The target is the fructose-like phosphotransferase system subunit EIIA from Lactobacillaceae, a member of a protein family that relays phosphate during bacterial sugar uptake.

Target sequence: MTLFDKNHLIMNLDATNQDEVMGDLAQLAYDQGITTDKDQLKKDLLDREKESTTGFGNGVSIPHTKSDVVEEASVFFARGKNDVEWNSLDSKPVNTWVSLMIPTDQSDVHLKLLAQLSRQLMHQDFIDILKNGDEEQVYEAISNIVNV

The binder is a helical miniprotein of 63 residues.

Starting design: MSKYERRAMKYYNQFLKHFNRFISDGGMPDTEAFEKALKEIAKENGDITEEEAFDYFIEYRFR

Computed backbone of the complex, before any changes:
Amino acid sequence: MTLFDKNHLIMNLDATNQDEVMGDLAQLAYDQGITTDKDQLKKDLLDREKESTTGFGNGVSIPHTKSDVVEEASVFFARGKNDVEWNSLDSKPVNTWVSLMIPTDQSDVHLKLLAQLSRQLMHQDFIDILKNGDEEQVYEAISNIVNV
Amino acid sequence: MSKYERRAMKYYNQFLKHFNRFISDGGMPDTEAFEKALKEIAKENGDITEEEAFDYFIEYRFR
Repeated sequence: MTLFDKNHLIMNLDATNQDEVMGDLAQLAYDQGITTDKDQLKKDLLDREKESTTGFGNGVSIPHTKSDVVEEASVFFARGKNDVEWNSLDSKPVNTWVSLMIPTDQSDVHLKLLAQLSRQLMHQDFIDILKNGDEEQVYEAISNIVNV
Repeated sequence: MSKYERRAMKYYNQFLKHFNRFISDGGMPDTEAFEKALKEIAKENGDITEEEAFDYFIEYRFR
């Protein structure tokens, strides 16, 4: 079982605002069988974002939620054509997303993944792969963190 | 507000102060500024390590 599959990547996202990004992430989770209720998953992502921004900085955000409609813990990646306002730590927009979608009863998995991803976001070479790497490079980089 | 949440908010506010100073005044790359902000929190407070400051930051901001 893998948290992050080759089908979990969007390399050229068209979205232009946060609402569209969250909708596209929820649609991907639906297409991959991770949820049967993409509308509720989108709402849960947006509701979590309202509590505090998930914009880490350097153009990267980590939208995440614990949700009753998530069947299995999953990680998704998106890189976009457009800069999107996310109220990030460095006050810059984001165009790259690593999203964590966790079943409500797996809080320990949730915190562990958040910490592992966030520690890697402190390394510029990891950021550079997420923003500029090809699909295989991105898949390998994230997979090495989350598919232990 | 719990004792844990009050401590987390304190360290988070200290983090933002140092981080913003390093990226604004120092011209420091984000990743370096992040690491140095955690080091300043550990120096500034005798009761916390860099690793603990990071854990508080993650849990407070991204819980």

The site on the target combines a helical stretch from His110 to Gln124, the strand bearing Ile62 and His64, the region from Arg48 to Asn58, and a loop carrying Leu89 and Asp90. All structures and binding effects described here are computational predictions, not measurements. Each mutant is built on the running best, initially the starting design, and compared with it. Replacements always refer to the binder.

The first mutant, T31I, is predicted to bind worse. Thr31, in the binder's second helix, rests against target Met122, His123 and Gln124. Isoleucine keeps the branched shape and gives up the hydroxyl, but the mutant cannot be placed reliably on the target, so contacts offer no explanation.

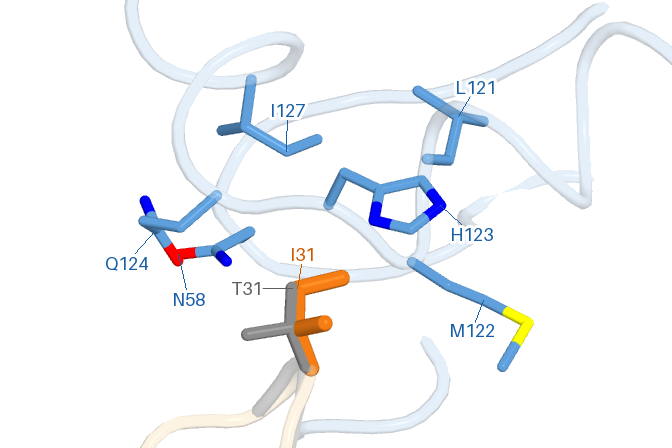
T31I, overlaid on the earlier pose, near target Met122, His123 and Gln124, with the old side chain gray, the new one orange and target residues blue. Each close-up shows one of several predicted models, with close polar atoms joined by dashes; the text goes by what most predictions agree on, which may be fewer bonds.

With L16Y/F62V, predicted affinity falls. Binder Leu16, in the first helix, only grazes target Leu89. Phe62, at the end of the third helix, nestles among target Thr54, Phe56, Ile62, His64 and Leu114, and its backbone hydrogen-bonds to His64. No dependable binding arrangement emerges. Valine is probably too small to fill the ring's place, although the bulkier tyrosine may share the blame.

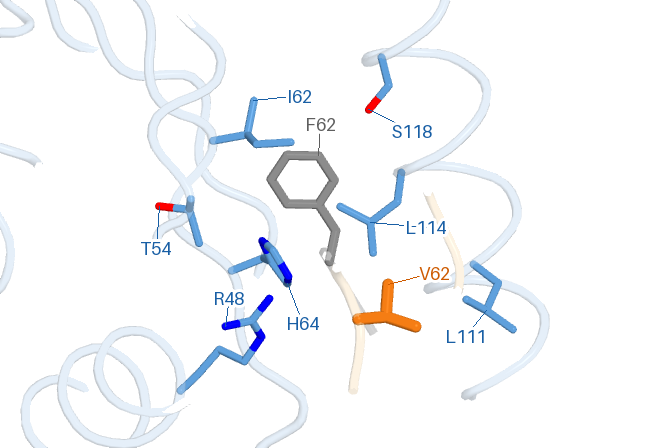
F62V, overlaid on the earlier pose, among target Thr54, Ile62, His64 and Leu114.

L38R ranks lower. Leu38, in the binder's second helix, has only marginal contact with target Met122, and the mutant's position on the target is uncertain. A charged side chain may suit that greasy neighbor poorly, or disturb the binder's own packing.

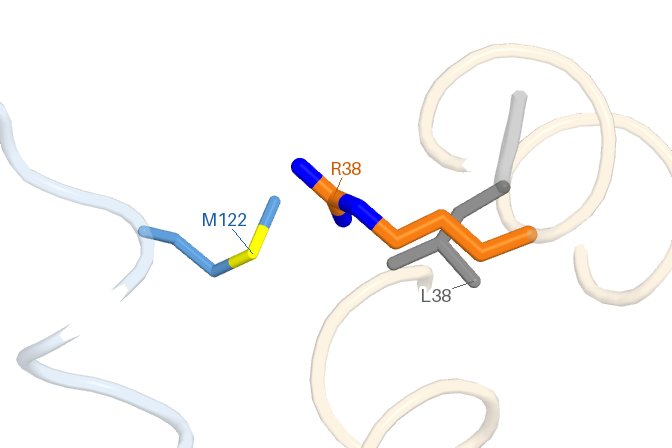
L38R beside target Met122.

For T31Q/F62W, the predicted effect is negative. Glutamine brings a longer polar side chain to the patch at target Met122, while tryptophan enlarges the ring that lies between target Phe56 and Leu114. Crowding at either place is plausible, but the modelled complex is too uncertain to show it.

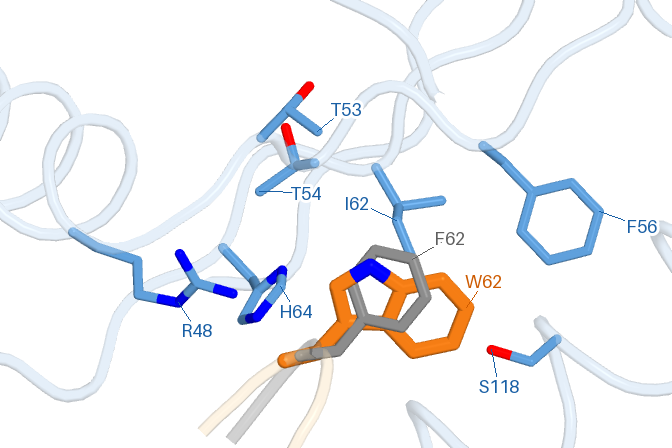
F62W near target Thr54, Phe56, Ile62 and His64.

F34K/R61Q is predicted to bind better. In the binder's second helix, Lys34 lies against target Phe56 and Met122 as the phenylalanine did, and adds a hydrogen bond to the Phe56 backbone. Lysine's hydrocarbon stem and polar tip seem suited to doing both jobs. In the third helix, Gln61 keeps arginine's backbone hydrogen bonds to target Arg48 and Ser52 and its bond to the Thr53 backbone, though not its contact with Leu89.

Elsewhere, binder Glu51 gains a salt bridge to target Arg119. Binder Ile23 and Asp30 lose their packing against target Asp90, and Asp30 its hydrogen bond to the Asn58 backbone. The credit cannot be divided between the replacements, and both pass into the new running best.

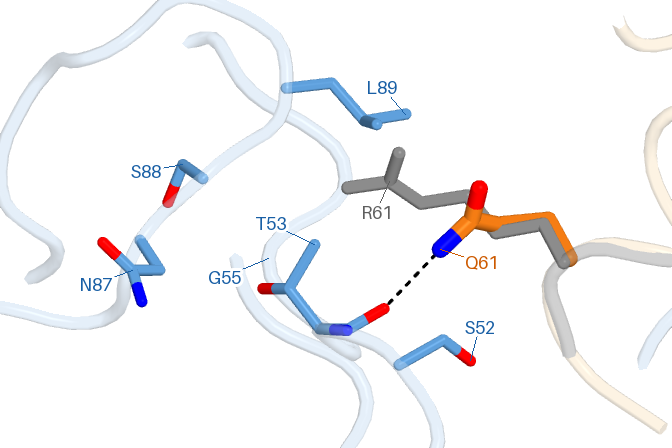
R61Q beside target Ser52, Thr53 and Leu89.

D30N is expected to hurt. Binder Asp30, at the start of the second helix, touches target Gly57 and Asn58 and lies close to the like charge of Asp90. An amide should relieve that repulsion, yet the mutant finds no convincing placement, and the old contacts do not say why.

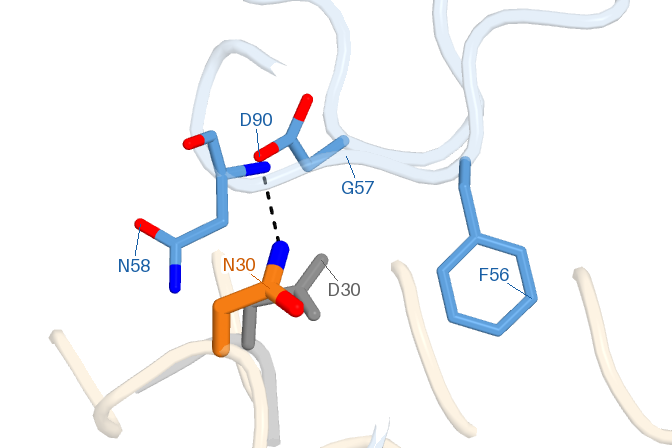
D30N near target Gly57, Asn58 and Asp90.

L16A/F62V ranks below the running best. Binder Val62 abandons the pocket formed by target Thr54, Phe56, Ile62 and His64, lying instead against His110, Leu111 and Leu114 with a backbone hydrogen bond to Lys66. The binder's first helix makes new contacts: Ala16 and Phe15 with target Leu89, Tyr12 with Ser52, and Phe19 with Phe56. Its third helix loses those of Phe57 with target Leu89, Ile58 with Ser118, and Gln61 with Ser52. The shift suggests that the ring holds the binder in register, although valine is not tested alone.

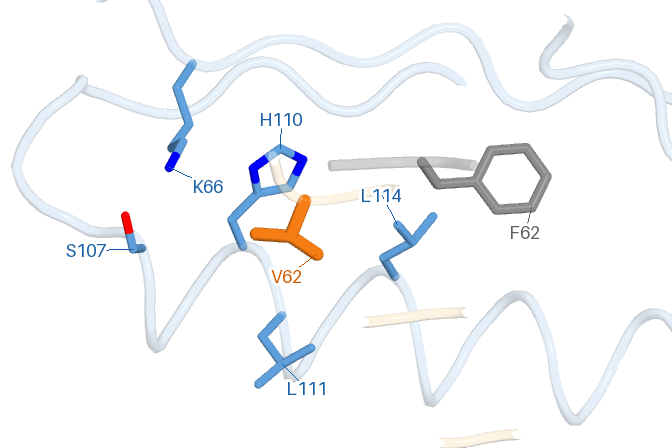
F62V, with the old binder overlaid on the new pose, near target Lys66, His110, Leu111 and Leu114.

Predicted affinity drops with F54Q. Phe54, in the binder's third helix, spans target Ser118, Arg119 and Met122, whereas glutamine reaches only Met122. The salt bridge from binder Glu51 to Arg119 also disappears. Binder Asp30 recovers its contacts with target Asp90 and the Asn58 backbone, and Thr31 touches His123 again, but these do not compensate. A broad nonpolar ring seems to cover this helical surface better than a flexible amide.

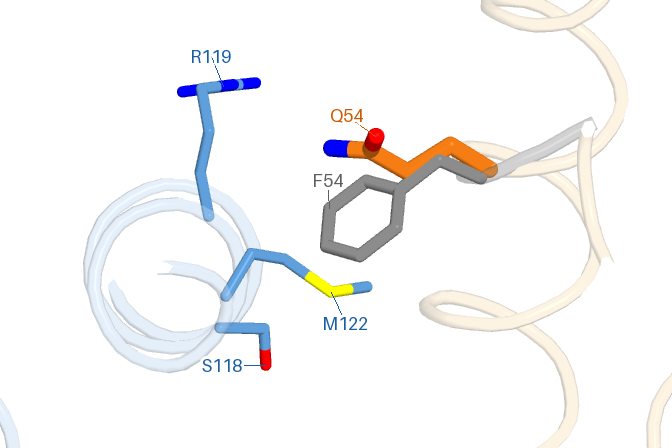
F54Q against target Ser118, Arg119 and Met122.

The predicted effect of K34Q/F62Y is negative. Binder Gln34 still lies against target Phe56 and Met122 but lacks lysine's hydrogen bond to the Phe56 backbone. Tyr62 stays in the pocket, yet loses the contact with target Phe56 and the backbone bond to His64, perhaps because the extra hydroxyl displaces the ring. Either loss could account for the result, which comes despite binder Ile23 and Asp30 regaining their earlier contacts around target Asn58 and Asp90.

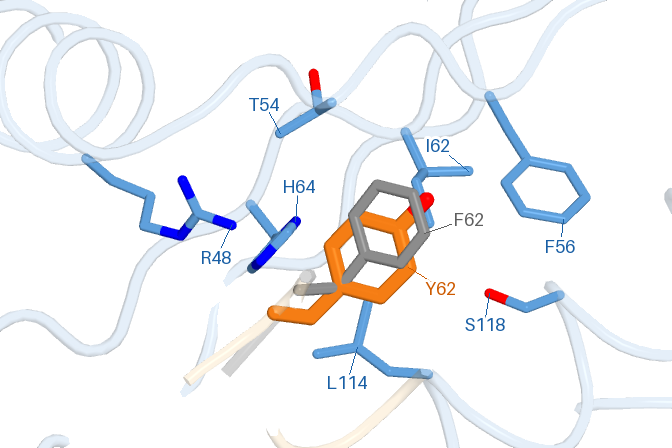
F62Y among target Thr54, Phe56, Ile62, His64 and Leu114.

D30S is predicted to bind worse. Serine touches target Asp90 with no clash of charges, but gives up the contacts with Gly57 and Asn58. Since asparagine also fares poorly, the aspartate may contribute something that outweighs the repulsion, such as stabilizing the start of its own helix.

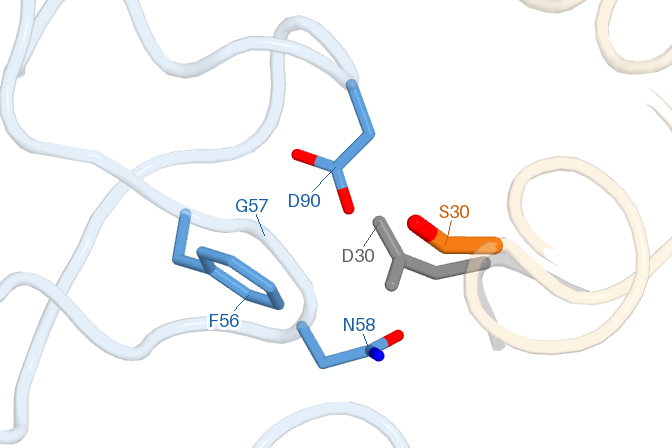
D30S near target Gly57, Asn58 and Asp90.

T31H/I58L ranks far lower. In the running best, binder Thr31 touches only target Met122, while Ile58, in the third helix, sits against Leu114 and Ser118. The mutant has no trustworthy bound structure. A rigid imidazole or leucine's different branching could each spoil a close fit, and the two effects cannot be separated.

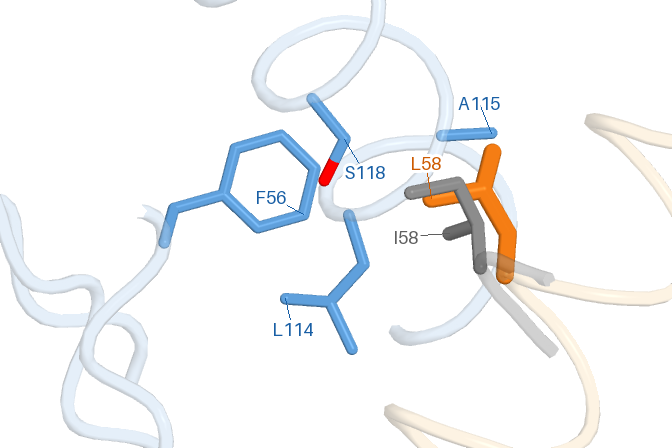
I58L beside target Leu114, Ala115 and Ser118.

T31I, now on the F34K/R61Q background, raises predicted affinity greatly. Isoleucine extends the contact from target Met122 alone to His123 and Gln124 as well. Near the binder's end, the backbones of Phe62 and Arg63 gain hydrogen bonds to target His110 and His64 respectively, while binder Asp30 loses touch with Asn58. A larger nonpolar branch plausibly fits this patch well, but only in the right setting, since the same replacement ranks lower in the starting design. Lys34, one turn away and sharing target Met122, may make the difference. This mutant becomes the running best.

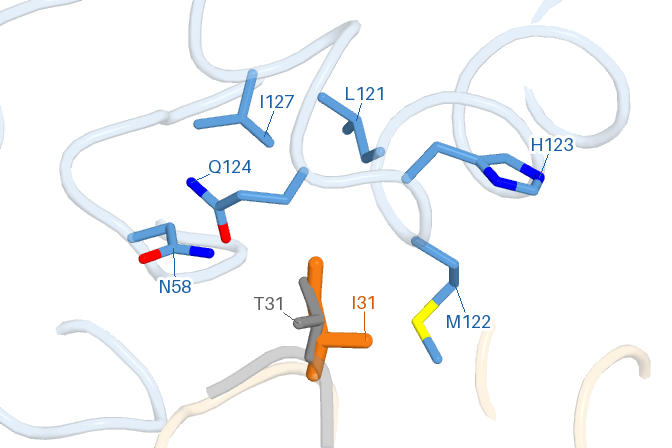
T31I against target Met122, His123 and Gln124.

E51D leaves predicted binding about the same. In this running best, Glu51 of the binder's third helix no longer holds a steady contact with the target, and neither does the shorter aspartate. With little at stake, the running best keeps its glutamate.

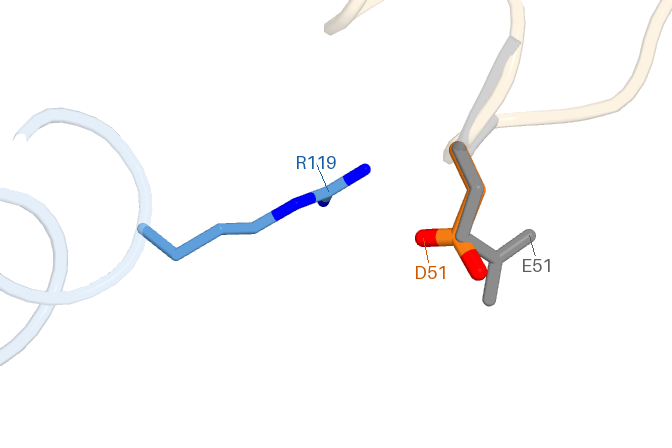
E51D near target Arg119.

I23L/D30N is expected to hurt. In the binder's first helix, Leu23 makes fuller contact with target Asp90 than isoleucine did. Asn30 turns the repulsion with Asp90 into a hydrogen bond and touches Asn58 in place of Gly57. However, binder Phe19 loses its contact with Asp90, and Arg63 its backbone bond to target His64. The local gains may come at the expense of the wider fit.

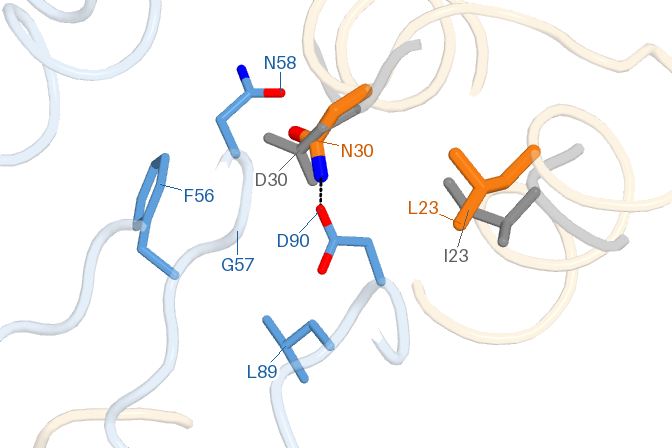
D30N and I23L near target Gly57, Asn58, Leu89 and Asp90.

With D30N/I58V, the design ranks lower. Binder Asn30 keeps the contacts with target Gly57 and Asp90 and hydrogen-bonds to the latter. Valine, a carbon shorter than isoleucine, still touches target Ser118 but no longer Leu114. The backbone bonds from binder Phe62 to His110 and Arg63 to His64 also go. Looser packing of the third helix is a possible cause, though asparagine is unfavorable by itself on an earlier background.

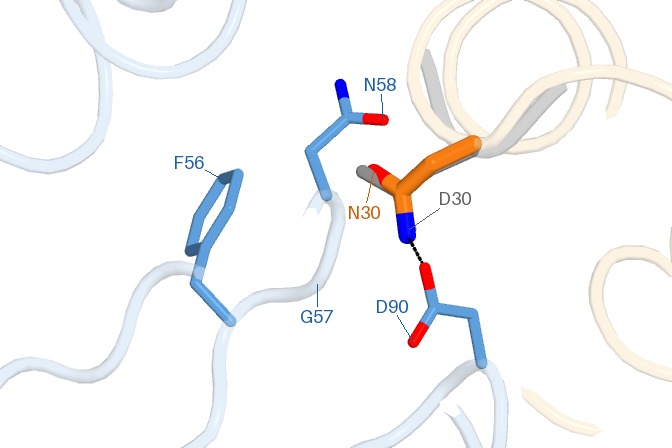
D30N beside target Gly57, Asn58 and Asp90.

E51D/A53V makes no appreciable difference to predicted affinity. Binder Asp51 now forms a salt bridge and a backbone hydrogen bond with target Arg119, while Val53, like the alanine before it, stays clear of the target. The backbone bonds from binder Phe62 to His110 and Arg63 to His64 are lost, so gains and losses may cancel. Neither replacement is carried forward.

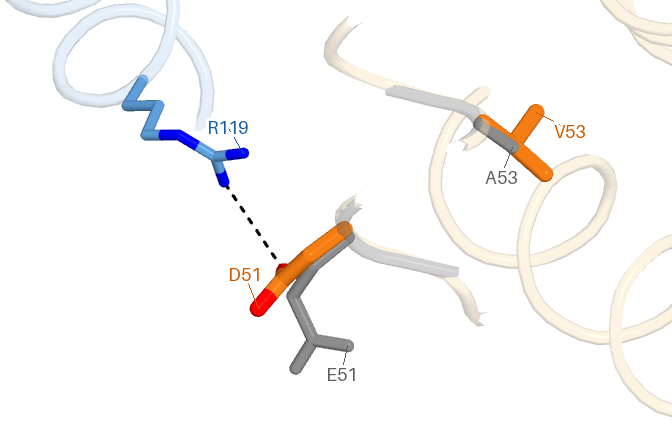
E51D and A53V with target Arg119.

For E59K/R63H, the predicted effect is negative. Glu59, in the binder's third helix, leans on target Leu111, and lysine makes no lasting contact there. At the binder's terminus, His63 preserves the backbone bonds to target Arg48 and His64 and adds a hydrogen bond to the target's Glu51. Binder Ile58 loses Leu114, however, and Phe62 its bond to His110. The new polar contact apparently cannot offset the looser hold on the target's helix.

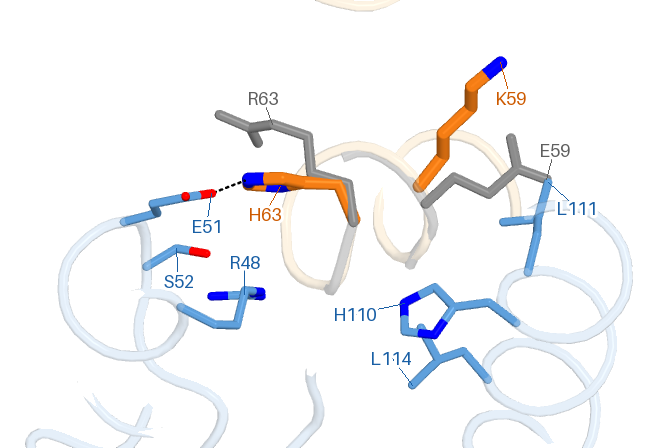
R63H and E59K near target Arg48, Glu51, His110, Leu111 and Leu114.

F19D is predicted to bind far worse. Phe19, in the binder's first helix, covers target Leu89 and Asp90, and without it the binder cannot be placed with any certainty. Aspartate removes the nonpolar cover from the leucine and brings a negative charge toward another, which likely explains the size of the drop.

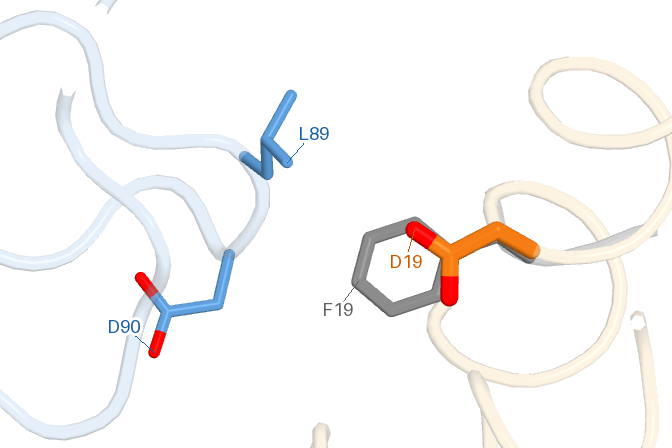
F19D beside target Leu89 and Asp90.

Predicted affinity falls with Y60H. Neither side chain at this position in the third helix touches the target steadily. Even so, binder Ile58 loses its contact with target Leu114, and Phe62 and Arg63 lose their backbone bonds to His110 and His64. The effect is probably indirect, with tyrosine supporting the shape of the binder's end.

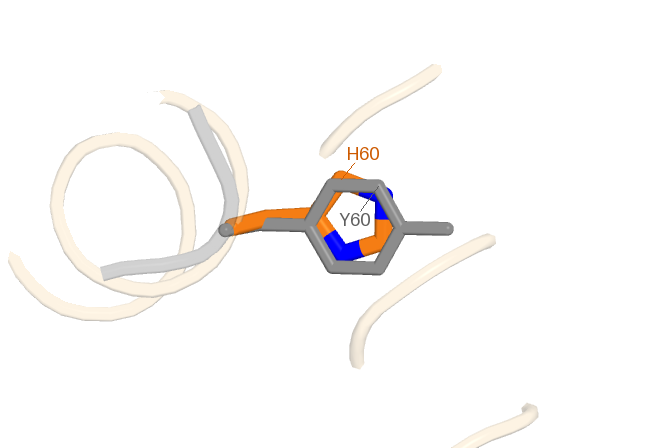
Y60H, with no target residue close enough to be drawn.

The best design overall is T31I/F34K/R61Q. It ranks far above the starting design, and its interface is predicted with confidence.

Final design: MSKYERRAMKYYNQFLKHFNRFISDGGMPDIEAKEKALKEIAKENGDITEEEAFDYFIEYQFR

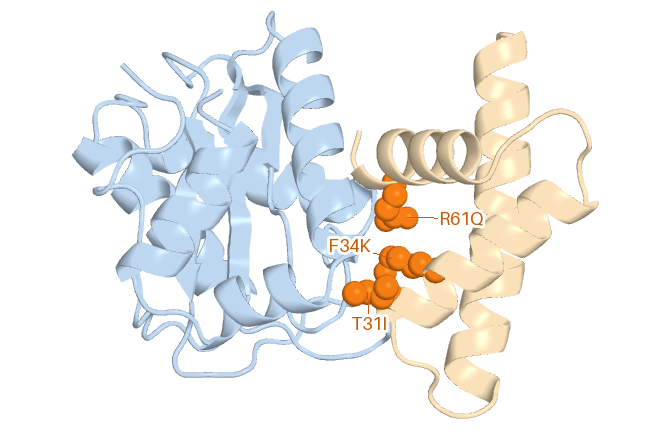
The whole final complex, with the target pale blue, the binder pale orange and the side chains that differ from the start as orange spheres.

Against this target, the predictions favor a binder anchored by three phenylalanines. Phe19 covers target Leu89 and Asp90, Phe54 lies across Ser118, Arg119 and Met122, and Phe62 fills the pocket of Thr54, Phe56, Ile62, His64 and Leu114. Polar substitutes at the first two positions rank lower, as does every mutant with a smaller or larger side chain at the third, though each of those carries a second replacement.

Around these anchors, the predictions favor isoleucine at binder position 31 against target Met122, His123 and Gln124, provided it accompanies Lys34 and Gln61. The lysine combines nonpolar packing with a bond to the target's Phe56 backbone, and the glutamine bonds to the Thr53 backbone. The binder's third helix also supplies Ile58 against target Leu114 and Ser118, Glu59 against Leu111, Phe57 against Leu89, and Asp55 paired with Arg119, although none of these is tested alone. Its last residues bond through their backbones to target Arg48, Ser52, His64 and His110.

The predictions argue against replacing binder Asp30 with asparagine or serine, despite the like charge nearby. They also disfavor arginine at position 38 and histidine at position 60, where direct contact is slight or absent. Binder positions 51 and 53 tolerate the conservative changes tried, but an extra polar contact is not expected to help when the fit along the target's helix and strand loosens in exchange.